# Reading an antibody interface on a Cx9C motif protein

The target is Cx9C motif-containing protein 4, a mitochondrial protein from Sporidiobolaceae; the sequence may represent one domain. The site spans helices and neighbouring loops, mixing hydrophobic side chains, charged groups and exposed backbone.

Target sequence: MPVSSDPPCHPEACAIQTCLMNKGYQEERCVAHILKLYECCATLYQQRGDGAEGGPSCPNPTVLRRKLEQMKGAAGKQ

The binder is an antibody Fv, with residues labelled heavy or light and numbered sequentially along each chain.

Starting design: VH: QVQLVQSGGEVKKPGASVKVSCKASGYRVSIHIISWVRQAPGQGLEWMGWILPLIDVEKYAQKVQGRVSMTIDTHTSTANMELRSLRSDDTAVYYCAKWPFLGSDSGGELNENVWGQGTTVTVSS VL: DVVMTQSPLSLPVTLGQPASISCRSSQSLVDSKGNNLLSWFQQRPGQSPRRLIYKASNRDSGVPDRFSGSGSGTDFTLKISRVEAEDVGVYYCMQTLHYPFTFGGGTKVEIK

The two are predicted to dock like this:
């Protein structure tokens, strides 16, 4: 389970790294992988509470929720 | 070539704040970790925190939590570390470093570790 | 916090002879993929640190073959097969598995 990884969501972070390498480090081409990481982080905080240690891969819960709202809004318009 | 060039040394009084800057060149700062490490005189290395703009992550060591802010301005490729409410035991050389992405399993650019030259901060009354 | 203990604290070595530095962690450094997230750094006098080894045994680009890392779990070793004058400095191990990341206390290598 990605949320049970150590650090949490590590596989999702590795997928971003792989995408960057494959896309010439163009972060805009890797937004879908960033979204998957954020969804893993959201599940982590939902299951363990906002006080849980998100490790190096997860923003704090307030920042995470804002970013997810922004990304879902943009995806809905596309 | 990747380079990190830091601001000059500073002398501060207890209770003041200090801002150390770190200008990056040779890579895209938005996708890489900048880590901050300090070293008190005659002592070992102490990790202070890191920031990764790509995914909006900031993590700070508990010892400095609440007193430290780390930012990156991607337009100027400059990382800044501000340490507030300075104490004499904050006297140290402060380093910025380009850090491997999340303990990186991949080779290449994302696995590189490059350090700035260090910035001496002296806190004395 | 994970405690990283290095030994010896000081290591005087004759030029051309081998040197061995030990690092022990208070917790396992093995990640879910089986990697040991332990790095070794060199700090020459008056210089910034430089990473030598990552993931316990992988040399960074430009690091001479005389440096090698080994170990797993909680016990790690950095070896210099034949010490050269430029190898003088302080060597640190660092773990990057458990938050917060922590350094060992350092081992000072000197030519005797």
């Amino acid at each position: 389970m990605p949320v049970s990884s150590d650090p949490p969501c590590h596989p999702e972070a590795c997928a971003i790294q792989t995408c960057l390498m494959n896309k010439g480090y163009q972060e805009e081409r890797c937004v879908a992988h960033i979204l998957k990481l954020y969804e893993c982080c959201a599940t982590l905080y939902q299951q363990r509470g906002d006080g849980a240690e998100g490790g190096p891969s997860c923003p704090n819960p307030t920042v995470l929720r804002r970013k997810l709202e922004q990304m879902k809004g943009a995806a809905g318009k596309q | 070539q990747v380079q990190l060039v830091q601001s000059g040394g500073e002398v501060k009084k207890p209770g003041a704040s200090v801002k150390v800057s770190c200008k990056a060149s040779g890579y895209r700062v938005s996708i890489h970790i900048i880590s901050w490490v300090r070293q008190a005189p005659g002592q070992g290395l102490e990790w202070m925190g890191w920031i990764l703009p790509l995914i909006d992550v900031e993590k700070y060591a508990q010892k400095v939590q609440g007193r430290v802010s780390m930012t990156i301005d991607t337009h100027t490729s400059t990382a800044n570390m501000e340490l507030r409410s300075l104490r004499s035991d904050d006297t140290a050389v402060y380093y910025c470093a380009k850090w491997p992405f999340l303990g990186s399993d991949s080779g290449g650019e994302l696995n590189e570790n490059v350090w700035g030259q260090g910035t001496t901060v002296t806190v004395s009354s | 916090d994970v405690v990283m203990t290095q030994s010896p604290l000081s290591l005087p070595v004759t030029l051309g002879q081998p040197a061995s530095i030990s690092c022990r962690s208070s917790q396992s450094l093995v990640d879910s993929k089986g990697n040991n997230l332990l790095s070794w750094f060199q700090q020459r006098p008056g210089q910034s640190p430089r990473r030598l080894i990552y993931k316990a045994s992988n040399r960074d680009s430009g690091v001479p073959d005389r440096f090698s890392g080994s170990g797993s779990g909680t016990d790690f070793t950095l070896k210099i097969s034949r010490v050269e004058a430029e190898d003088v400095g302080v060597y640190y191990c660092m773990q990057t598995l458990h938050y917060p990341f922590t350094f060992g206390g350092g081992t000072k290598v000197e030519i005797k």

All structures and binding outcomes here are computer predictions, not measurements. Each design adds two mutations to the running best, initially the starting design, so neither mutation can be judged alone.

## Design 1: heavy L102K and heavy L110I

True or false: with heavy L102K and L110I, predicted binding falls below the running best.

Prediction: True, far below.

Heavy L102 rests against target A13, and heavy L110 against target Q17, L20 and Y25. The variant has no reliable pose to inspect. Lysine may put charge on a nonpolar contact, while isoleucine branches nearer the backbone and may fit differently.

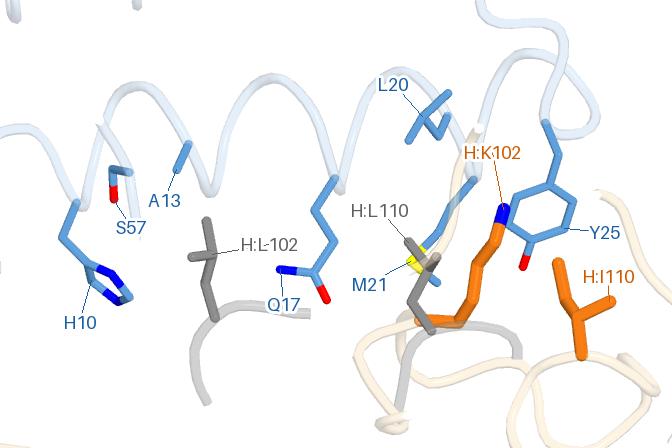
Heavy L102K and L110I overlaid on the earlier pose near target A13, Q17, L20 and Y25, with old side chains gray, new ones orange and target residues blue. These views use one predicted model apiece and draw its polar contacts as dashes; the text counts only contacts that most of the models share.

## Design 2: heavy V57S and light S32P

Are heavy V57S and light S32P expected to increase affinity?

Prediction: No; a large decrease is expected.

Heavy V57 lies against target C58 and P59, while light S32 grazes target D6. The model cannot place this variant with certainty. Serine offers less nonpolar surface than valine, and proline could reshape CDR-L1.

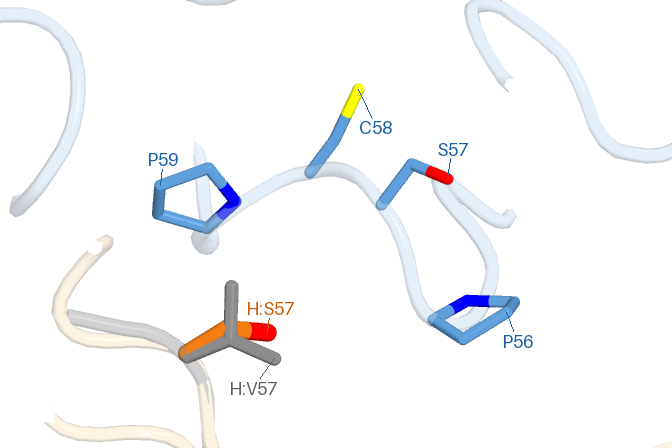
Heavy V57S beside target P56, S57, C58 and P59.

## Design 3: heavy I55H and heavy S106H

So if I introduce heavy I55H and S106H, does predicted binding go down?

Prediction: Yes, it drops sharply.

Heavy I55 nestles against target L37 and Y38, hydrogen-bonding to Y38 through its backbone; heavy S106 touches target M21. No dependable pose emerges. Histidine's polar ring may suit that hydrophobic patch poorly, or crowd the space serine occupies.

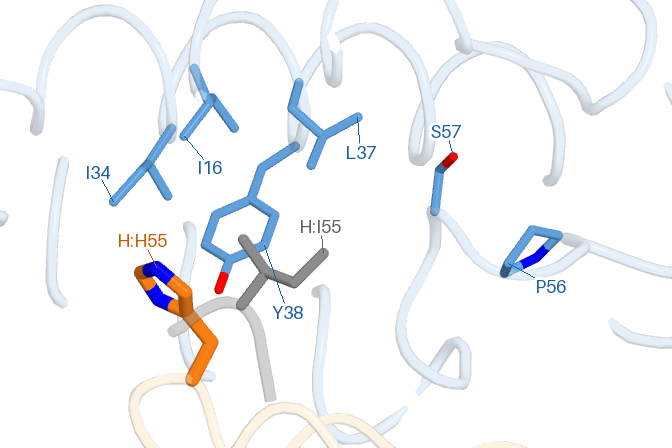
Heavy I55H overlaid on the earlier pose near target I34, L37 and Y38.

## Design 4: heavy R28P and heavy S30L

Is the heavy R28P and S30L variant a predicted improvement or regression in binding?

Prediction: A large regression.

Heavy R28 hydrogen-bonds to the backbone of target Y25, and heavy S30 to target E27. The variant's placement is uncertain, but neither new side chain can donate a hydrogen bond, which plausibly explains the loss.

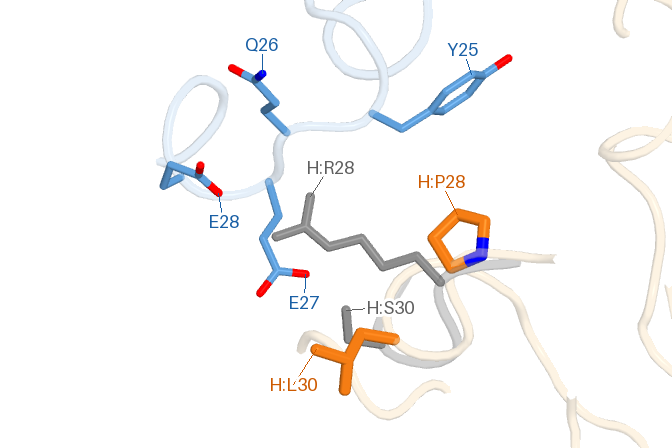
Heavy R28P and S30L overlaid on the earlier pose beside target Y25 through E28.

## Design 5: heavy L54H and heavy L110N

True or false: heavy L54H and L110N weaken predicted binding.

Prediction: True, by a wide margin.

Heavy L54 sits against target E27 and I34, and heavy L110 against target Q17, L20 and Y25. Making both leucines polar probably sacrifices hydrophobic contact, although the new pose is too uncertain to confirm it. The starting design remains the running best.

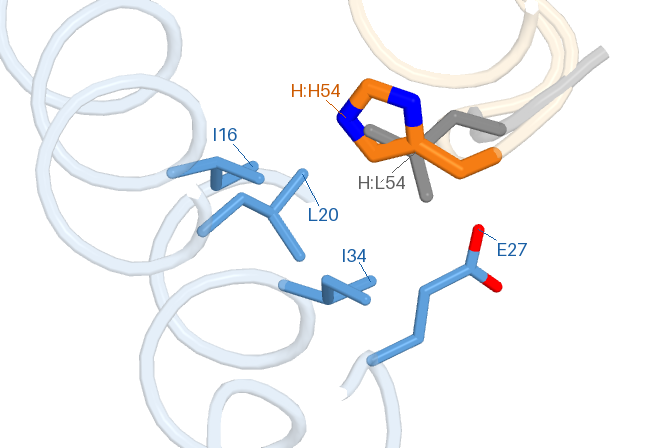
Heavy L54H among target I16, L20, E27 and I34.

## Design 6: heavy P53K and heavy E109P

Are heavy P53K and E109P expected to raise affinity?

Prediction: Yes, an increase is expected.

Heavy position 53 makes no lasting target contact with either residue. Heavy P109 leans on target Y25, as the glutamate does, while heavy R28 loses its hydrogen bond to Y25's backbone. These contacts do not explain the gain; proline may stiffen CDR-H3, or added net positive charge may suit the acidic target residues. Both mutations carry forward into the running best.

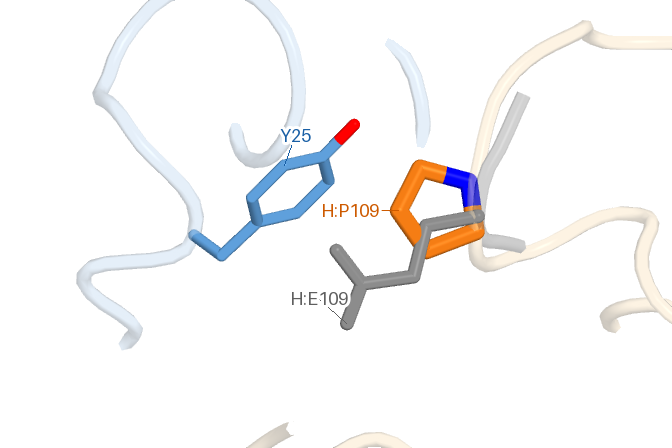
Heavy E109P beside target Y25.

## Design 7: heavy L54I and heavy G108N

If I introduce heavy L54I and G108N, does predicted binding go down?

Prediction: Yes, steeply.

Heavy I54 keeps target E27 and I34 and adds L20. Heavy position 108 goes from brushing target Y25 to contacting M21. But the pose shifts, separating heavy R28 from target E28, heavy L102 from target P56, and heavy P109 from target Y25. The local gains apparently cost too much elsewhere.

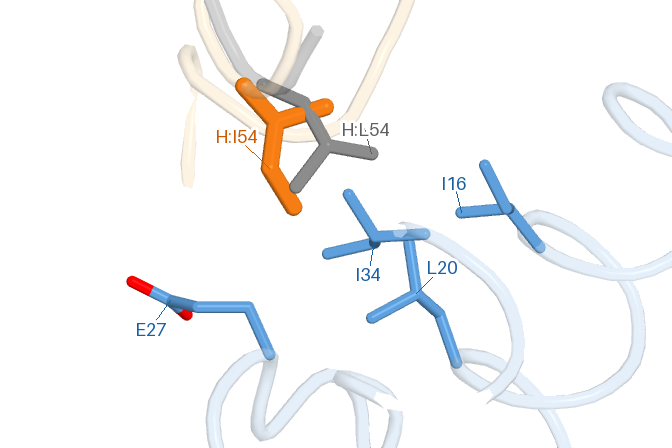
Heavy L54I among target I16, L20, E27 and I34.

## Design 8: heavy V57Q and heavy L110Q

Is the heavy V57Q and L110Q variant a predicted improvement or regression?

Prediction: A major regression.

Heavy Q57 trades valine's contact with target C58 and P59 for hydrogen bonds to the backbone of target G55 and C58. Heavy Q110 only skims target Y25, losing Q17 and L20, and heavy P109 leaves Y25. Heavy R28 gains a salt bridge to target E27, and light Y99 reaches target P56, yet these gains seemingly cannot replace the lost hydrophobic fit.

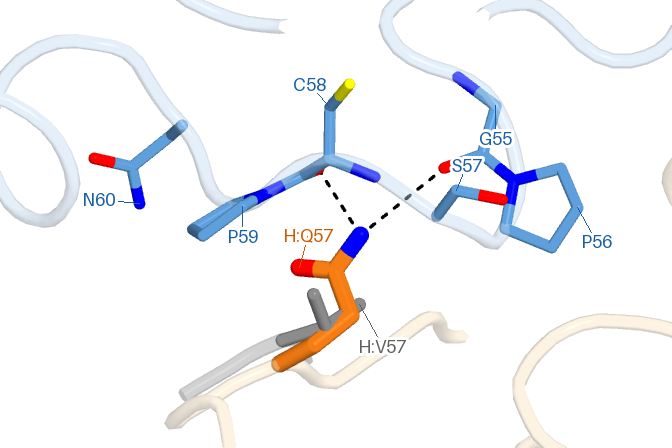
Heavy V57Q beside the target loop from G55 to N60.

## Design 9: heavy S104Y and light L37Y

True or false: heavy S104Y and light L37Y lower predicted affinity.

Prediction: True, it is lower.

Heavy S104 lightly touches target H10 and Q17, light L37 has no steady target contact, and neither tyrosine establishes one. Heavy R28 gains a salt bridge to target E27, but heavy L110 loses target L20. The added bulk may disturb nearby loops.

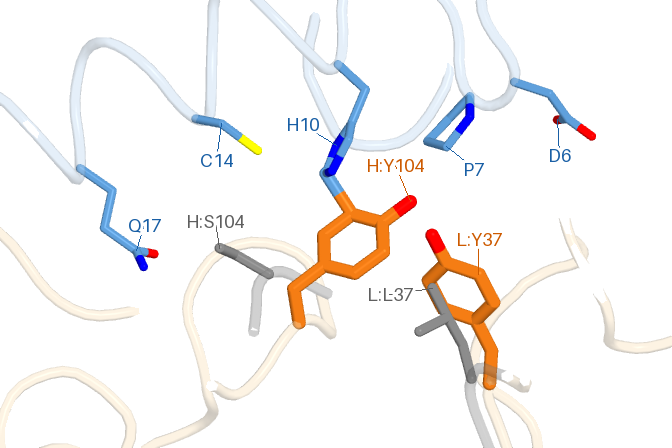
Heavy S104Y and light L37Y with target D6, H10 and Q17.

## Design 10: heavy P109D and light Y99A

Should heavy P109D and light Y99A be expected to increase affinity?

Prediction: No; a decrease is expected.

Heavy D109 still meets target Y25, and light position 99 still grazes target E53. Heavy R28 regains its hydrogen bond to the target Y25 backbone, but heavy K59 loses its salt bridge to target E53. That loss, or the absence of proline's rigidity, could be responsible.

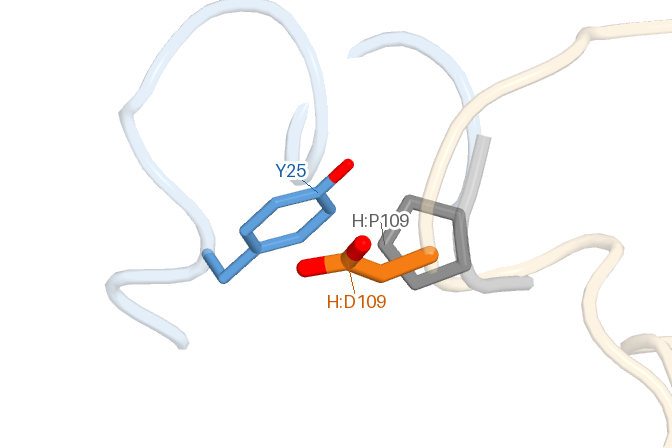
Heavy P109D beside target Y25.

## Design 11: heavy R28E and heavy S104A

So with heavy R28E and S104A, does predicted binding go down?

Prediction: Yes, a long way.

In the running best, heavy R28 forms a salt bridge with target E28, while heavy S104 only brushes target H10 and Q17. The variant yields no trustworthy pose. Repulsion is a likely cause, since glutamate would face two acidic target residues, E27 and E28.

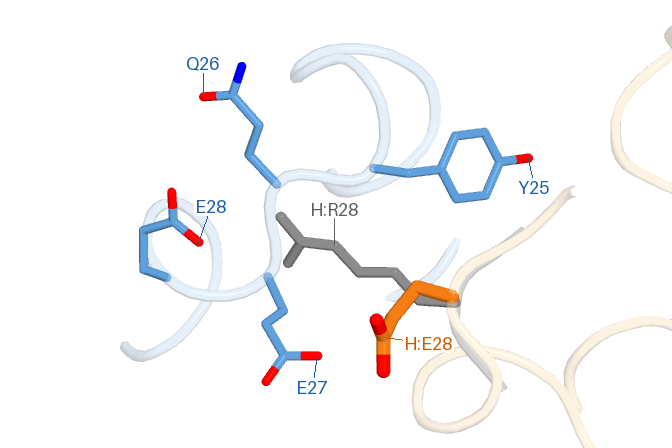
Heavy R28E beside target Y25, Q26, E27 and E28.

## Design 12: heavy I55Y and heavy G108V

Is the heavy I55Y and G108V variant a predicted improvement or regression?

Prediction: A substantial regression.

Heavy I55 fits against target L37, Y38 and S57, and heavy G108 skims target Y25. The variant's docking is unresolved. Tyrosine, like histidine earlier, may be the wrong shape for isoleucine's niche, while valine restricts a backbone that glycine leaves flexible.

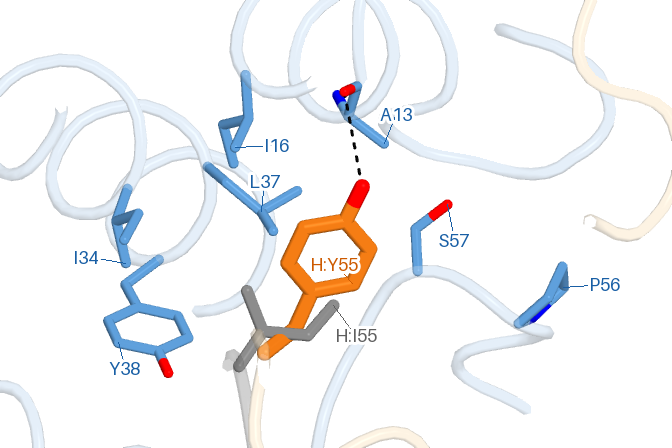
Heavy I55Y near target I34, L37, Y38 and S57.

## Design 13: heavy I33K and heavy G108N

True or false: with heavy I33K and G108N, predicted binding falls below the running best.

Prediction: False; it improves.

Heavy position 33 has no steady target contact before or after, and position 108 still just grazes target Y25. The effect appears indirect: heavy L102 moves from target P56 to C14 and Q17, while heavy P109 loses target Y25 and heavy L110 loses target L20. G108N also appears in design 7, so its partner mutation seems to matter. Both mutations join the running best.

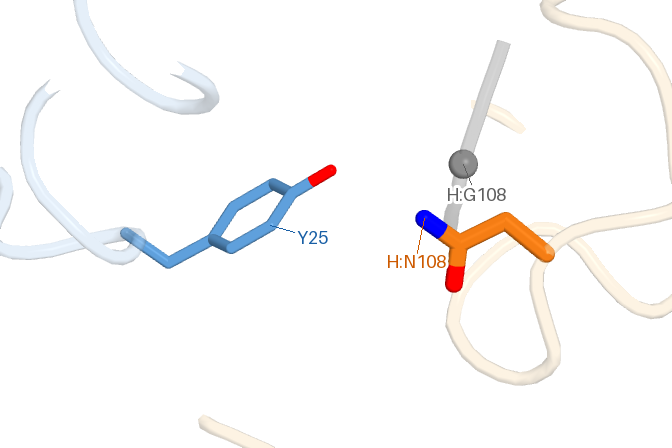
Heavy G108N beside target Y25.

## Design 14: heavy K33I and heavy P109E

Are heavy K33I and P109E expected to strengthen binding?

Prediction: No; much weaker binding is expected.

Both restore starting residues, and neither position holds the target before or after. Heavy R28 and K59 gain hydrogen bonds to the target backbone, but heavy R28 loses target E28, heavy L102 loses target C14, and heavy L110 loses target Y25. Residues without direct contacts may thus support those that have them.

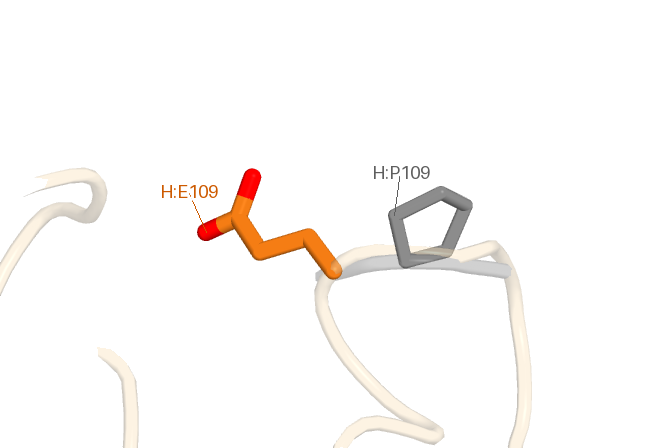
Heavy P109E, with no target residue close enough to draw.

## Design 15: heavy H32L and heavy K33E

If I make heavy H32L and K33E, does predicted binding go down?

Prediction: Yes, markedly.

Neither position steadily touches the target in either form. Heavy I55 gains contact with target Y38, while heavy K59 stops resting on target G55 and heavy L102 loses target Q17. These changes hardly explain so large a drop; charge reversal or altered loop support might.

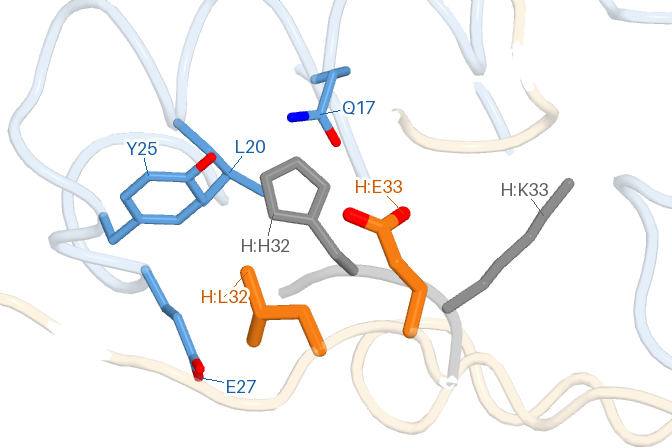
Heavy H32L and K33E near target Y25 and E27, with the old binder overlaid on the new pose.

## Design 16: heavy D56E and heavy K59E

Is the heavy D56E and K59E variant a predicted improvement or regression?

Prediction: A regression.

The longer heavy E56 touches target V63 and K67 but lacks aspartate's salt bridge to K67. Heavy E59 rests on target P56, giving up lysine's salt bridge to target E53 and hydrogen bond to the G55 backbone. Light S32 also loses its hydrogen bond to target D6. Both reach and charge appear to matter.

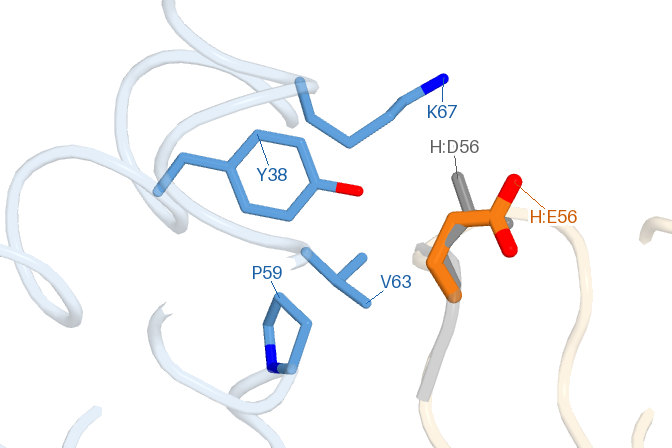
Heavy D56E near target Y38, P59, V63 and K67.

## Design 17: heavy S30N and heavy L54H

True or false: heavy S30N and L54H reduce predicted affinity.

Prediction: True, greatly.

Heavy N30 preserves the hydrogen bond to target E27, but heavy H54 abandons target E27 and I34 for L20. Heavy R28 swaps target E28 for Y25, and heavy F101 loses target I16. With isoleucine and histidine both appearing only in poorer designs, leucine's shape may matter at heavy position 54.

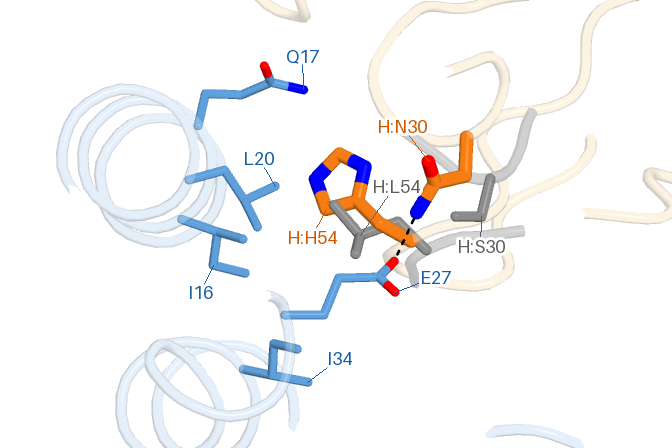
Heavy L54H and S30N near target L20, E27 and I34.

## Design 18: heavy R28Y and heavy F101L

Are heavy R28Y and F101L expected to increase affinity?

Prediction: No; a steep decrease is expected.

Heavy R28 forms salt bridges with target E27 and E28, and heavy F101 covers target I16 and Q17. No convincing pose results. Tyrosine cannot supply arginine's charge, and leucine probably covers less of the helix.

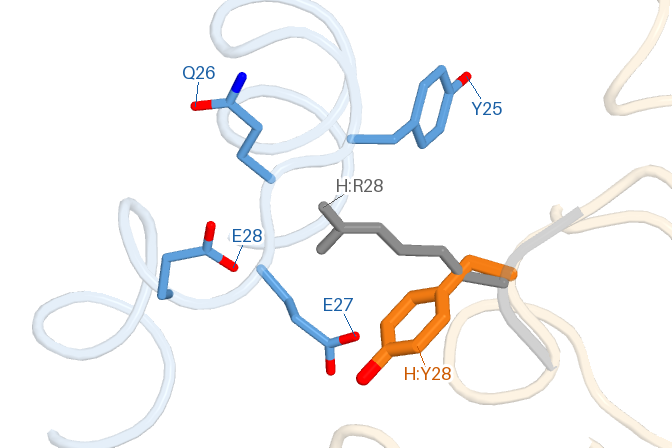
Heavy R28Y overlaid on the earlier pose beside target Y25 through E28.

## The overall best

Design 13 is the best, carrying heavy I33K, P53K, G108N and E109P. Its interface is confidently modelled, and it is predicted to bind far better than the start.

Final design: VH: QVQLVQSGGEVKKPGASVKVSCKASGYRVSIHKISWVRQAPGQGLEWMGWILKLIDVEKYAQKVQGRVSMTIDTHTSTANMELRSLRSDDTAVYYCAKWPFLGSDSGNPLNENVWGQGTTVTVSS VL: DVVMTQSPLSLPVTLGQPASISCRSSQSLVDSKGNNLLSWFQQRPGQSPRRLIYKASNRDSGVPDRFSGSGSGTDFTLKISRVEAEDVGVYYCMQTLHYPFTFGGGTKVEIK

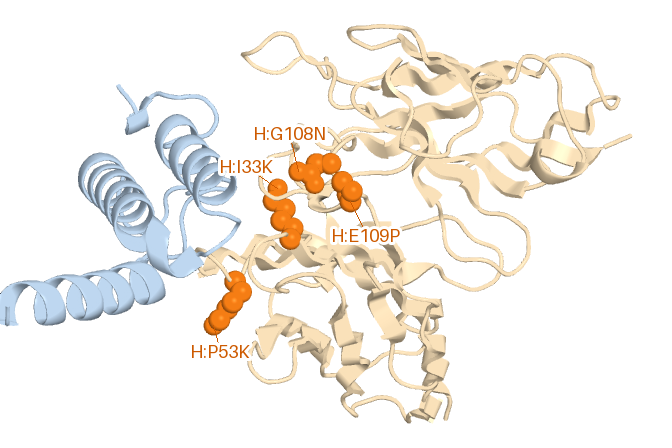
The final complex, target pale blue and binder pale orange, with side chains that differ from the start as orange spheres.

## What this target wants

The predictions favor matched polar partners: heavy R28 for target E27 and E28, a hydrogen-bond donor at heavy position 30 for target E27, the short acid of heavy D56 for target K67, and heavy K59 for target E53. Light S32 adds a hydrogen bond to the target D6 backbone.

They also favor closely fitted hydrophobic side chains: heavy L54 at target I34, heavy I55 at target L37, heavy V57 at target C58 and P59, heavy F101 and L102 around target Q17, and heavy L110 at target Y25. Heavy I31 and W50, never mutated, cover target Y25 and P56 respectively.

Behind these contacts, the predictions favor heavy K33, K53, N108 and P109 together, probably through loop shape or charge. They disfavor reversed charges, polar replacements at hydrophobic contacts, rings at heavy position 55, and new contacts that displace established ones.